Sequence variants of a minibinder against RsmD

The target was the 16S rRNA (guanine(966)-N(2))-methyltransferase RsmD from Bacteroidota.

Target sequence: MRITGGTLKGRRPKVSKSFKGRPTTDFGRESLFNLLRSRVDLEGASVLELFAGTGMVGLEFFSRGCASVVSVEKDPAAVRGMHGIARAWELDEWQIVRADAMGFVKKSLTQFDLVFADPPYDLPELTKIPEWVLEGSLLVPGGWFILEHGERTDVSHHAGFKETRKYGHVHFSLFKK

Starting binder sequence: MKKFLSVAKAKDKKGDNVTLKLYKKGRFYEVEAYYENSDEIDYIYIEPGGNIMTADPSESMEKAIKEMVKKAREKEAQ

Predicted starting complex, target first:
């Protein structure tokens, strides 16, 4: 896996080999950030990354000029891998939290410019995530929520929904607060 | 680079020893938890408002972290 654009383009972080979740592809990440380019000003933004996995999406946000990223992941090996990258790349504004993502969302009192979530496609509460993010205090006014999901998920009925874009089997649904 | 601020002792949920190290990382406080029977380091994010953001800390850990952060903030305010 490599960083697909921005100031860190082409760098290959040492990601955890023991992480067993679904890693994003270089194509999927590149597609996401091409989609965001015309919609969201990432320079100086504060980002919350839920279900961070290897942390590749968080790194892409840094590469595109985001000021800070909080990455939430429950798997200890993935968390350790991300901390190793943060140390090696001197990303002091990358906060990496071992926690359940839904627990974090319900407990956090910090506001972010953008929230990205890439839950397991079979998570029973997947379609409720937009409600929790948008109705809570996680987003600043005018902030963006982006949900990665599969073809069978429909979240277009939630307040703030803007669009869904499909890239192969991967869908991104965008919401604005 | 993160800056070491203090160290404290606590117990995990099983009653085993935990060493907690408080750091300043960028603008944020972060706690490293070292468990007696594991090589895994747990990284605990402290929100600006003081919320301890981690999976399922013990009451002993939570109490110790709150005191560590309180002391660090008092020292920064001087």
């Amino acid at each position: 896996m490599r960083i697909t654009g921005g100031t860190l383009k082409g760098r290959r972080p040492k990601v955890s080999k023991s992480f067993k979740g679904r890693p994003t592809t270089d194509f999927g990440r590149e597609s996401l950030f091409n989609l965001l380019r015309s919609r969201v000003d990432l320079e100086g933004a504060s980002v919350l990354e839920l279900f961070a996995g290897t942390g590749m999406v968080g790194l892409e946000f840094f590469s595109r000029g985001c000021a800070s990223v909080v990455s939430v992941e429950k798997d200890p090996a993935a968390v350790r891998g991300m901390h190793g990258i943060a140390r090696a790349w001197e990303l002091d504004e990358w906060q990496i939290v071992r926690a359940d993502a839904m627990g974090f969302v319900k407990k956090s009192l910090t506001q972010f410019d953008l929230v990205f979530a890439d839950p397991p496609y079979d998570l029973p509460e997947l379609t409720k995530i937009p409600e929790w993010v948008l109705e809570g205090s996680l987003l600043v006014p005018g902030g963006w929520f982006i949900l990665e999901h599969g073809e069978r998920t429909d979240v277009s009925h939630h307040a703030g929904f803007k669009e869904t874009r499909k890239y192969g089997h991967v869908h991104f649904s965008l919401f604005k607060k | 680079m993160k800056k070491f601020l203090s160290v404290a002792k606590a117990k995990d949920k099983k009653g085993d020893n935990v060493t907690l190290k408080l750091y300043k990382k960028g603008r944020f406080y972060e706690v490293e938890a070292y468990y007696e029977n594991s090589d895994e380091i747990d990284y605990i994010y402290i929100e600006p408002g003081g919320n301890i953001m981690t999976a399922d800390p013990s009451e002993s850990m939570e109490k110790a972290i709150k005191e560590m952060v309180k002391k660090a903030r008092e020292k920064e305010a001087q």

None of these binders was made or tested in a laboratory; their structures and binding effects were all predicted.

The first design carried two mutations, E to D at position 30 and E to D at position 47, and was expected to be a far weaker binder. The binder's E30, on strand 3, had only brushed target H83 and Q95, while its loop residue E47 had hydrogen bonded to target S108, T110 and the backbone of L109. The shorter aspartate may have fallen short of those partners, but no reliable pose emerged, and neither mutation could be blamed alone. The starting binder remained the parent sequence, the one on which the next design was built.

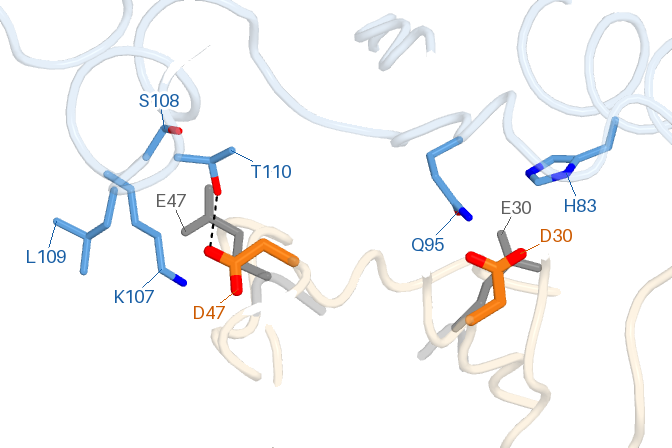
E to D at positions 30 and 47 near target H83, Q95 and K107 to T110, with old side chains gray, new ones orange and target residues blue. These views use one predicted model apiece and draw its polar contacts as dashes; a bond that most other predictions lack is treated as absent in the text.

Changing M to Q at position 1 was predicted to leave binding about the same. At the binder's N terminus, methionine had rested against target E90 and made a backbone hydrogen bond to D92. Glutamine only grazed D92, suggesting that those contacts mattered little. Methionine was kept.

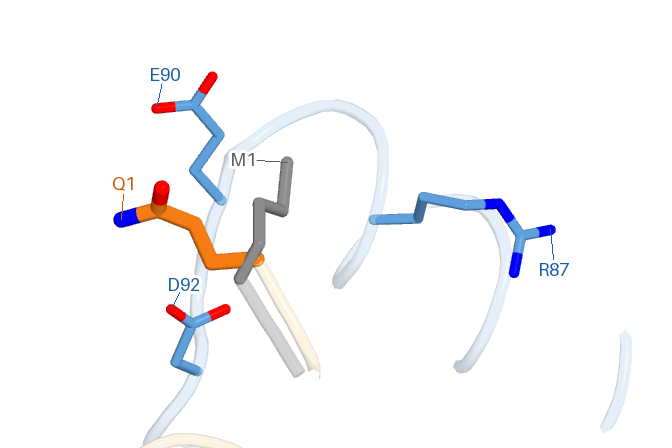
M to Q at position 1, with target R87, E90 and D92.

Next came Y to K at position 45, which was predicted to diminish binding. From strand 4, the tyrosine had lain against target V70, Q95, V97 and F104. The lysine design could not be placed with confidence, but a charged, flexible side chain would plausibly suit this largely nonpolar patch less well than a ring. The mutation was dropped.

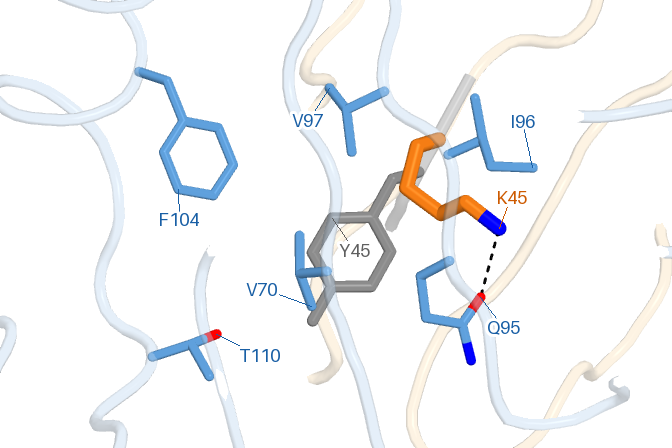
Y to K at position 45, with target V70, Q95, V97 and F104.

With E to M at position 47, the design was expected to be a weaker binder. Methionine touched target T110 but lacked glutamate's hydrogen bonds to that loop. The pose shifted, and binder N51 and I52 lost their hydrogen bonds to target K107, while binder D56 gained a salt bridge to it. The new contacts apparently could not replace the polar network, and glutamate stayed.

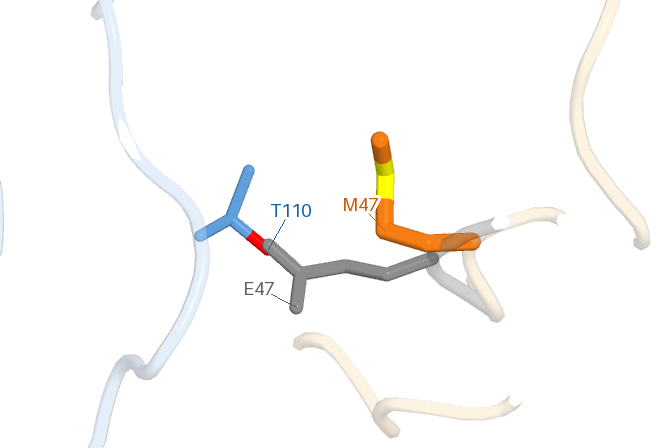
E to M at position 47 beside target T110, with the old binder laid onto the new pose.

The mutation F to N at position 28 was predicted to boost binding. Phenylalanine, on strand 3, had leaned on target Q95, whereas asparagine only skimmed E93 and Q95. A small polar residue may have suited these polar neighbors, although the contacts alone did not explain the gain. This design became the parent sequence.

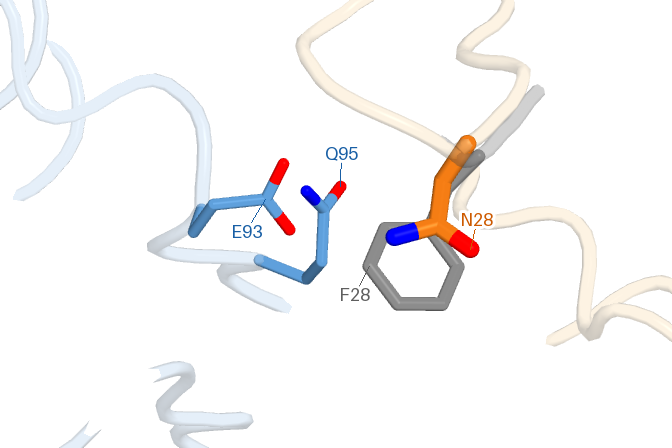
F to N at position 28, with target E93 and Q95.

On that background, A to T at position 55 made little difference to predicted binding. Alanine, in a binder loop, had sat against target R98 and shared a backbone hydrogen bond with it. Threonine made only glancing contact with target R98, A99 and D100, at no evident cost. It was not adopted.

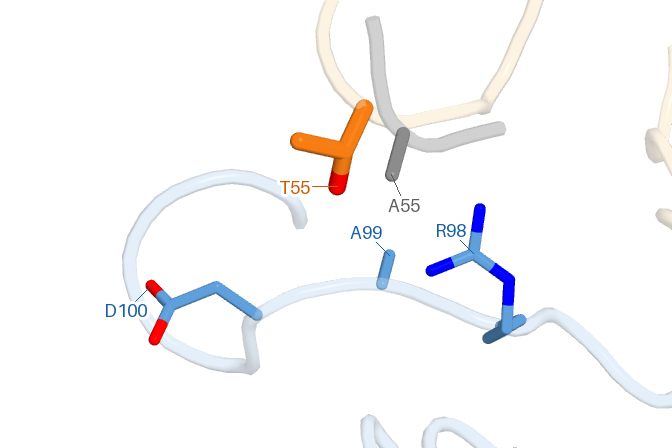
A to T at position 55, with target R98, A99 and D100.

A design with A to D at position 55 was expected to be a stronger binder. Where alanine had engaged target R98, aspartate lay against A99 and hydrogen bonded to the backbone of D100. A short carboxylate is a good partner for a backbone amide, which may explain the gain. Elsewhere, binder Y43 picked up target V79, and binder E47 added contacts with target L109 and T110. D55 joined the parent sequence.

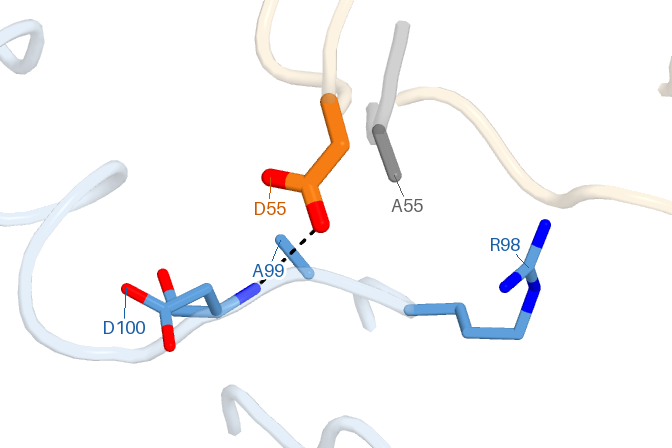
A to D at position 55, with target R98, A99 and D100.

The reversion N to F at position 28 was predicted to diminish binding. Here both side chains rested on target Q95, and binder D55 even gained contact with target D100, so the contacts offered no explanation. Still, asparagine had now been favored in two backgrounds, and it was retained.

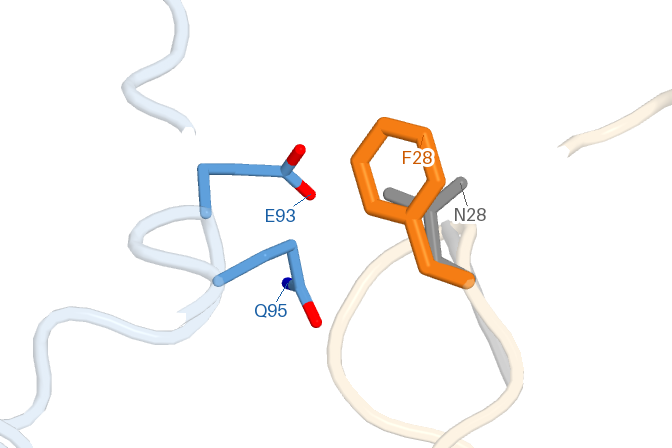
N to F at position 28, with target E93 and Q95.

Pairing D to Y at position 42 with E to S at position 47 was predicted to diminish binding sharply. Binder D42, on strand 4, had formed a salt bridge with target R98, and binder E47 had held the target loop from S108 to T110. Tyrosine lacks the charge and serine the reach, so either could have been responsible, though there was no trustworthy pose to inspect. Both were discarded.

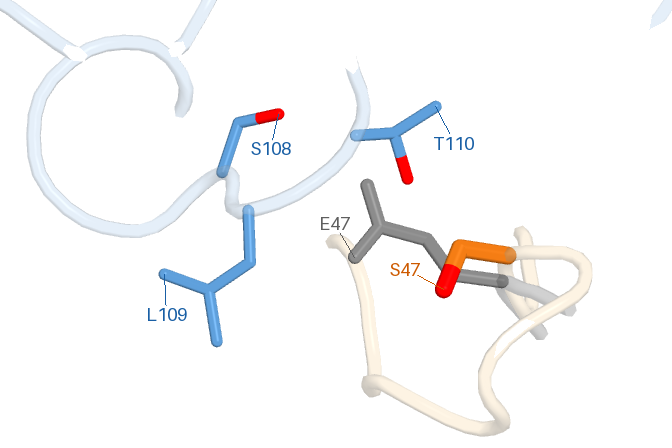
E to S at position 47, with target S108, L109 and T110.

After Y to F at position 45, the design was expected to bind about as well as the parent sequence. Phenylalanine kept the contacts with target V70, Q95 and V97 and added F104, while binder N28 lost its contact with target Q95. The hydroxyl therefore seemed dispensable, but the parent sequence stayed as it was.

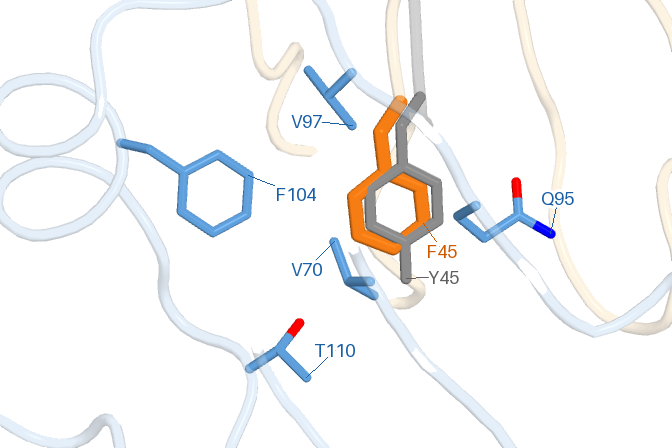
Y to F at position 45, with target V70, Q95, V97 and F104.

The mutation N to D at position 51 was expected to give a much weaker binder. This loop asparagine had hydrogen bonded to the backbone of target K107 and rested on L109. Aspartate hardly reached L109, and binder E47 stopped packing against it too. An amide can donate a hydrogen bond to a backbone carbonyl and a carboxylate cannot, a likely reason why so similar a shape fared so differently. Asparagine stayed.

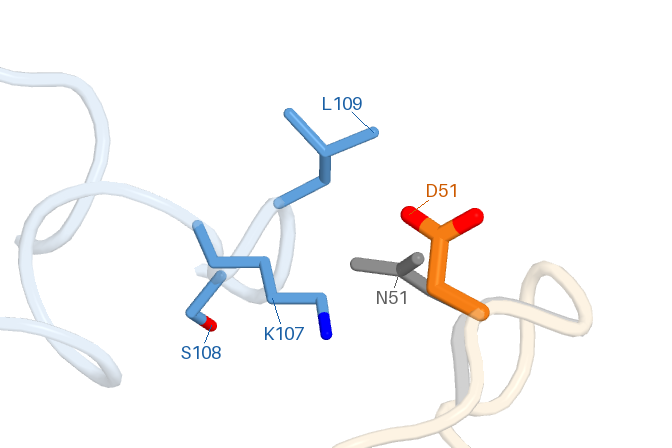
N to D at position 51, with target K107, S108 and L109.

Together, Y to F at position 45 and D to G at position 56 were predicted to boost binding. The ring exchanged target V70 for F104, keeping Q95 and V97. Binder D56, in a loop, had had no steady partner, and glycine just brushed target R98. As the pose shifted, binder Y43 hydrogen bonded to target R87 and binder T54 met target R98, while binder R27 lost its salt bridge to target E93. Since F45 alone had been neutral, glycine's flexibility may have helped, but G56 was never tried separately. Both mutations entered the parent sequence.

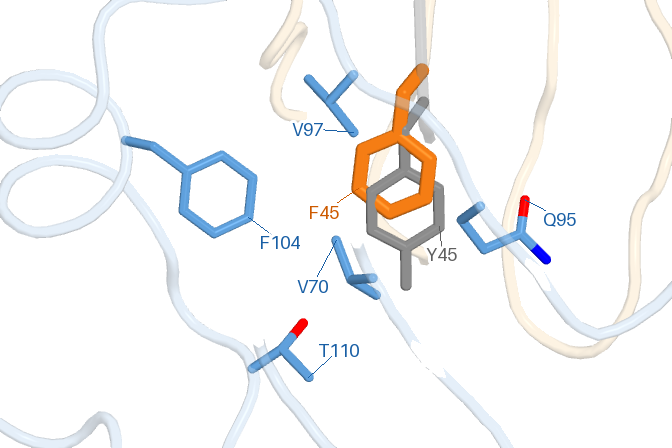
Y to F at position 45, with target V70, Q95, V97, F104 and T110.

Combining F to Y at position 45 with M to L at position 53 left predicted binding essentially level. Tyrosine regained target V70, and leucine, in a binder loop, covered target F104, K107 and S108 as methionine had. Binder E47 gained contacts with the target loop, while binder I52 lost its backbone hydrogen bond to target K107. Neither mutation was carried forward.

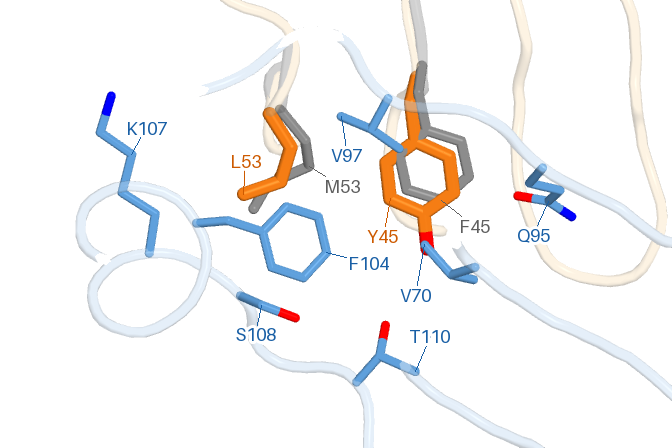
F to Y at position 45 and M to L at position 53, with target V70, V97, F104 and K107.

A change of D to L at position 55 was predicted to diminish binding. Leucine preserved the backbone pairing with target R98 and the contact with A99, but lost a further hydrogen bond to R98 and the one to the D100 backbone. Alanine and threonine had also lacked the D100 bond, suggesting that it underlay aspartate's advantage. D55 remained.

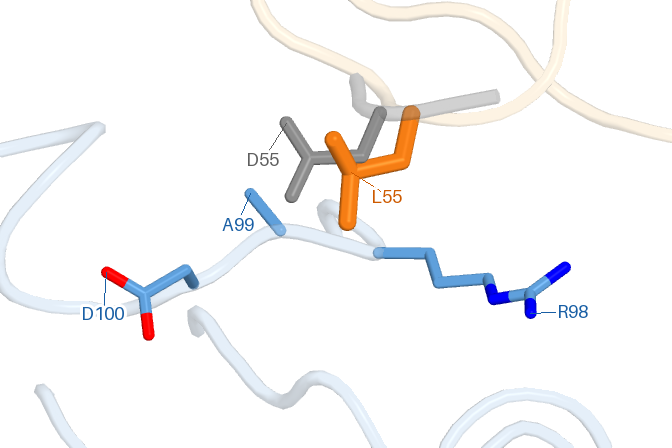
D to L at position 55, with target R98, A99 and D100.

On its own, M to L at position 53 was expected to yield a comparable binder. Leucine again matched methionine's contacts with target F104, K107 and S108, and binder E47 added contacts with target L109 and T110. Either nonpolar side chain seemed to fit, and methionine was kept.

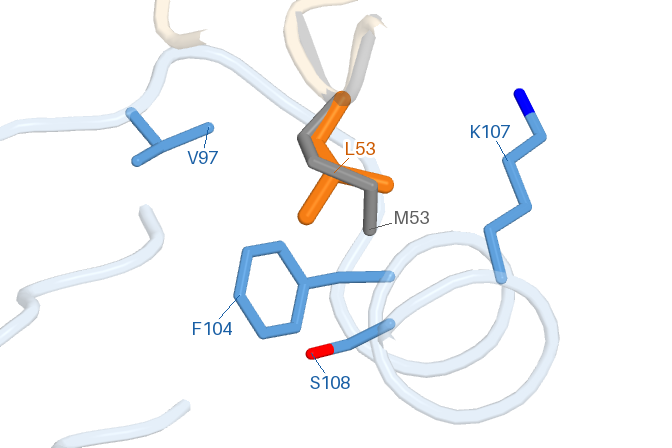
M to L at position 53, with target V97, F104, K107 and S108.

The best design overall carried F to N at position 28, Y to F at position 45, A to D at position 55 and D to G at position 56. Its interface was modelled with confidence, and it was expected to be a far stronger binder than the starting design.

Its sequence was: MKKFLSVAKAKDKKGDNVTLKLYKKGRNYEVEAYYENSDEIDYIFIEPGGNIMTDGPSESMEKAIKEMVKKAREKEAQ

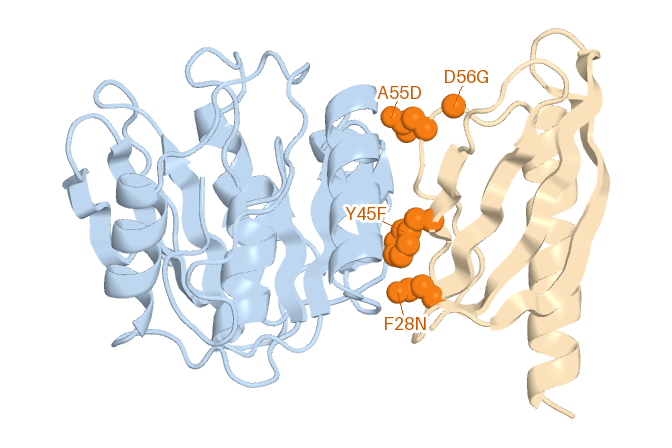
The whole final complex, with the target pale blue, the binder pale orange and side chains that differ from the start as orange spheres.

Against this target, the predictions favored an interface carried by the binder's strand 4 and the loop after it. They favored an aromatic ring at position 45 against target V97 and F104, and methionine or leucine at 53. Around these, they preferred polar side chains able to bond to the target's loops: glutamate at 47 for S108 to T110, asparagine at 51 for the K107 backbone, and aspartate at 55 for the D100 backbone. Asparagine was preferred to phenylalanine at binder position 28, and glycine at 56 was favored alongside F45. Binder E40 and D42 kept salt bridges to target R80 and R98, though neither was varied alone. The predictions argued against lysine at 45, methionine at 47, aspartate at 51 and leucine at 55, and, from paired mutations only, against shortening E47.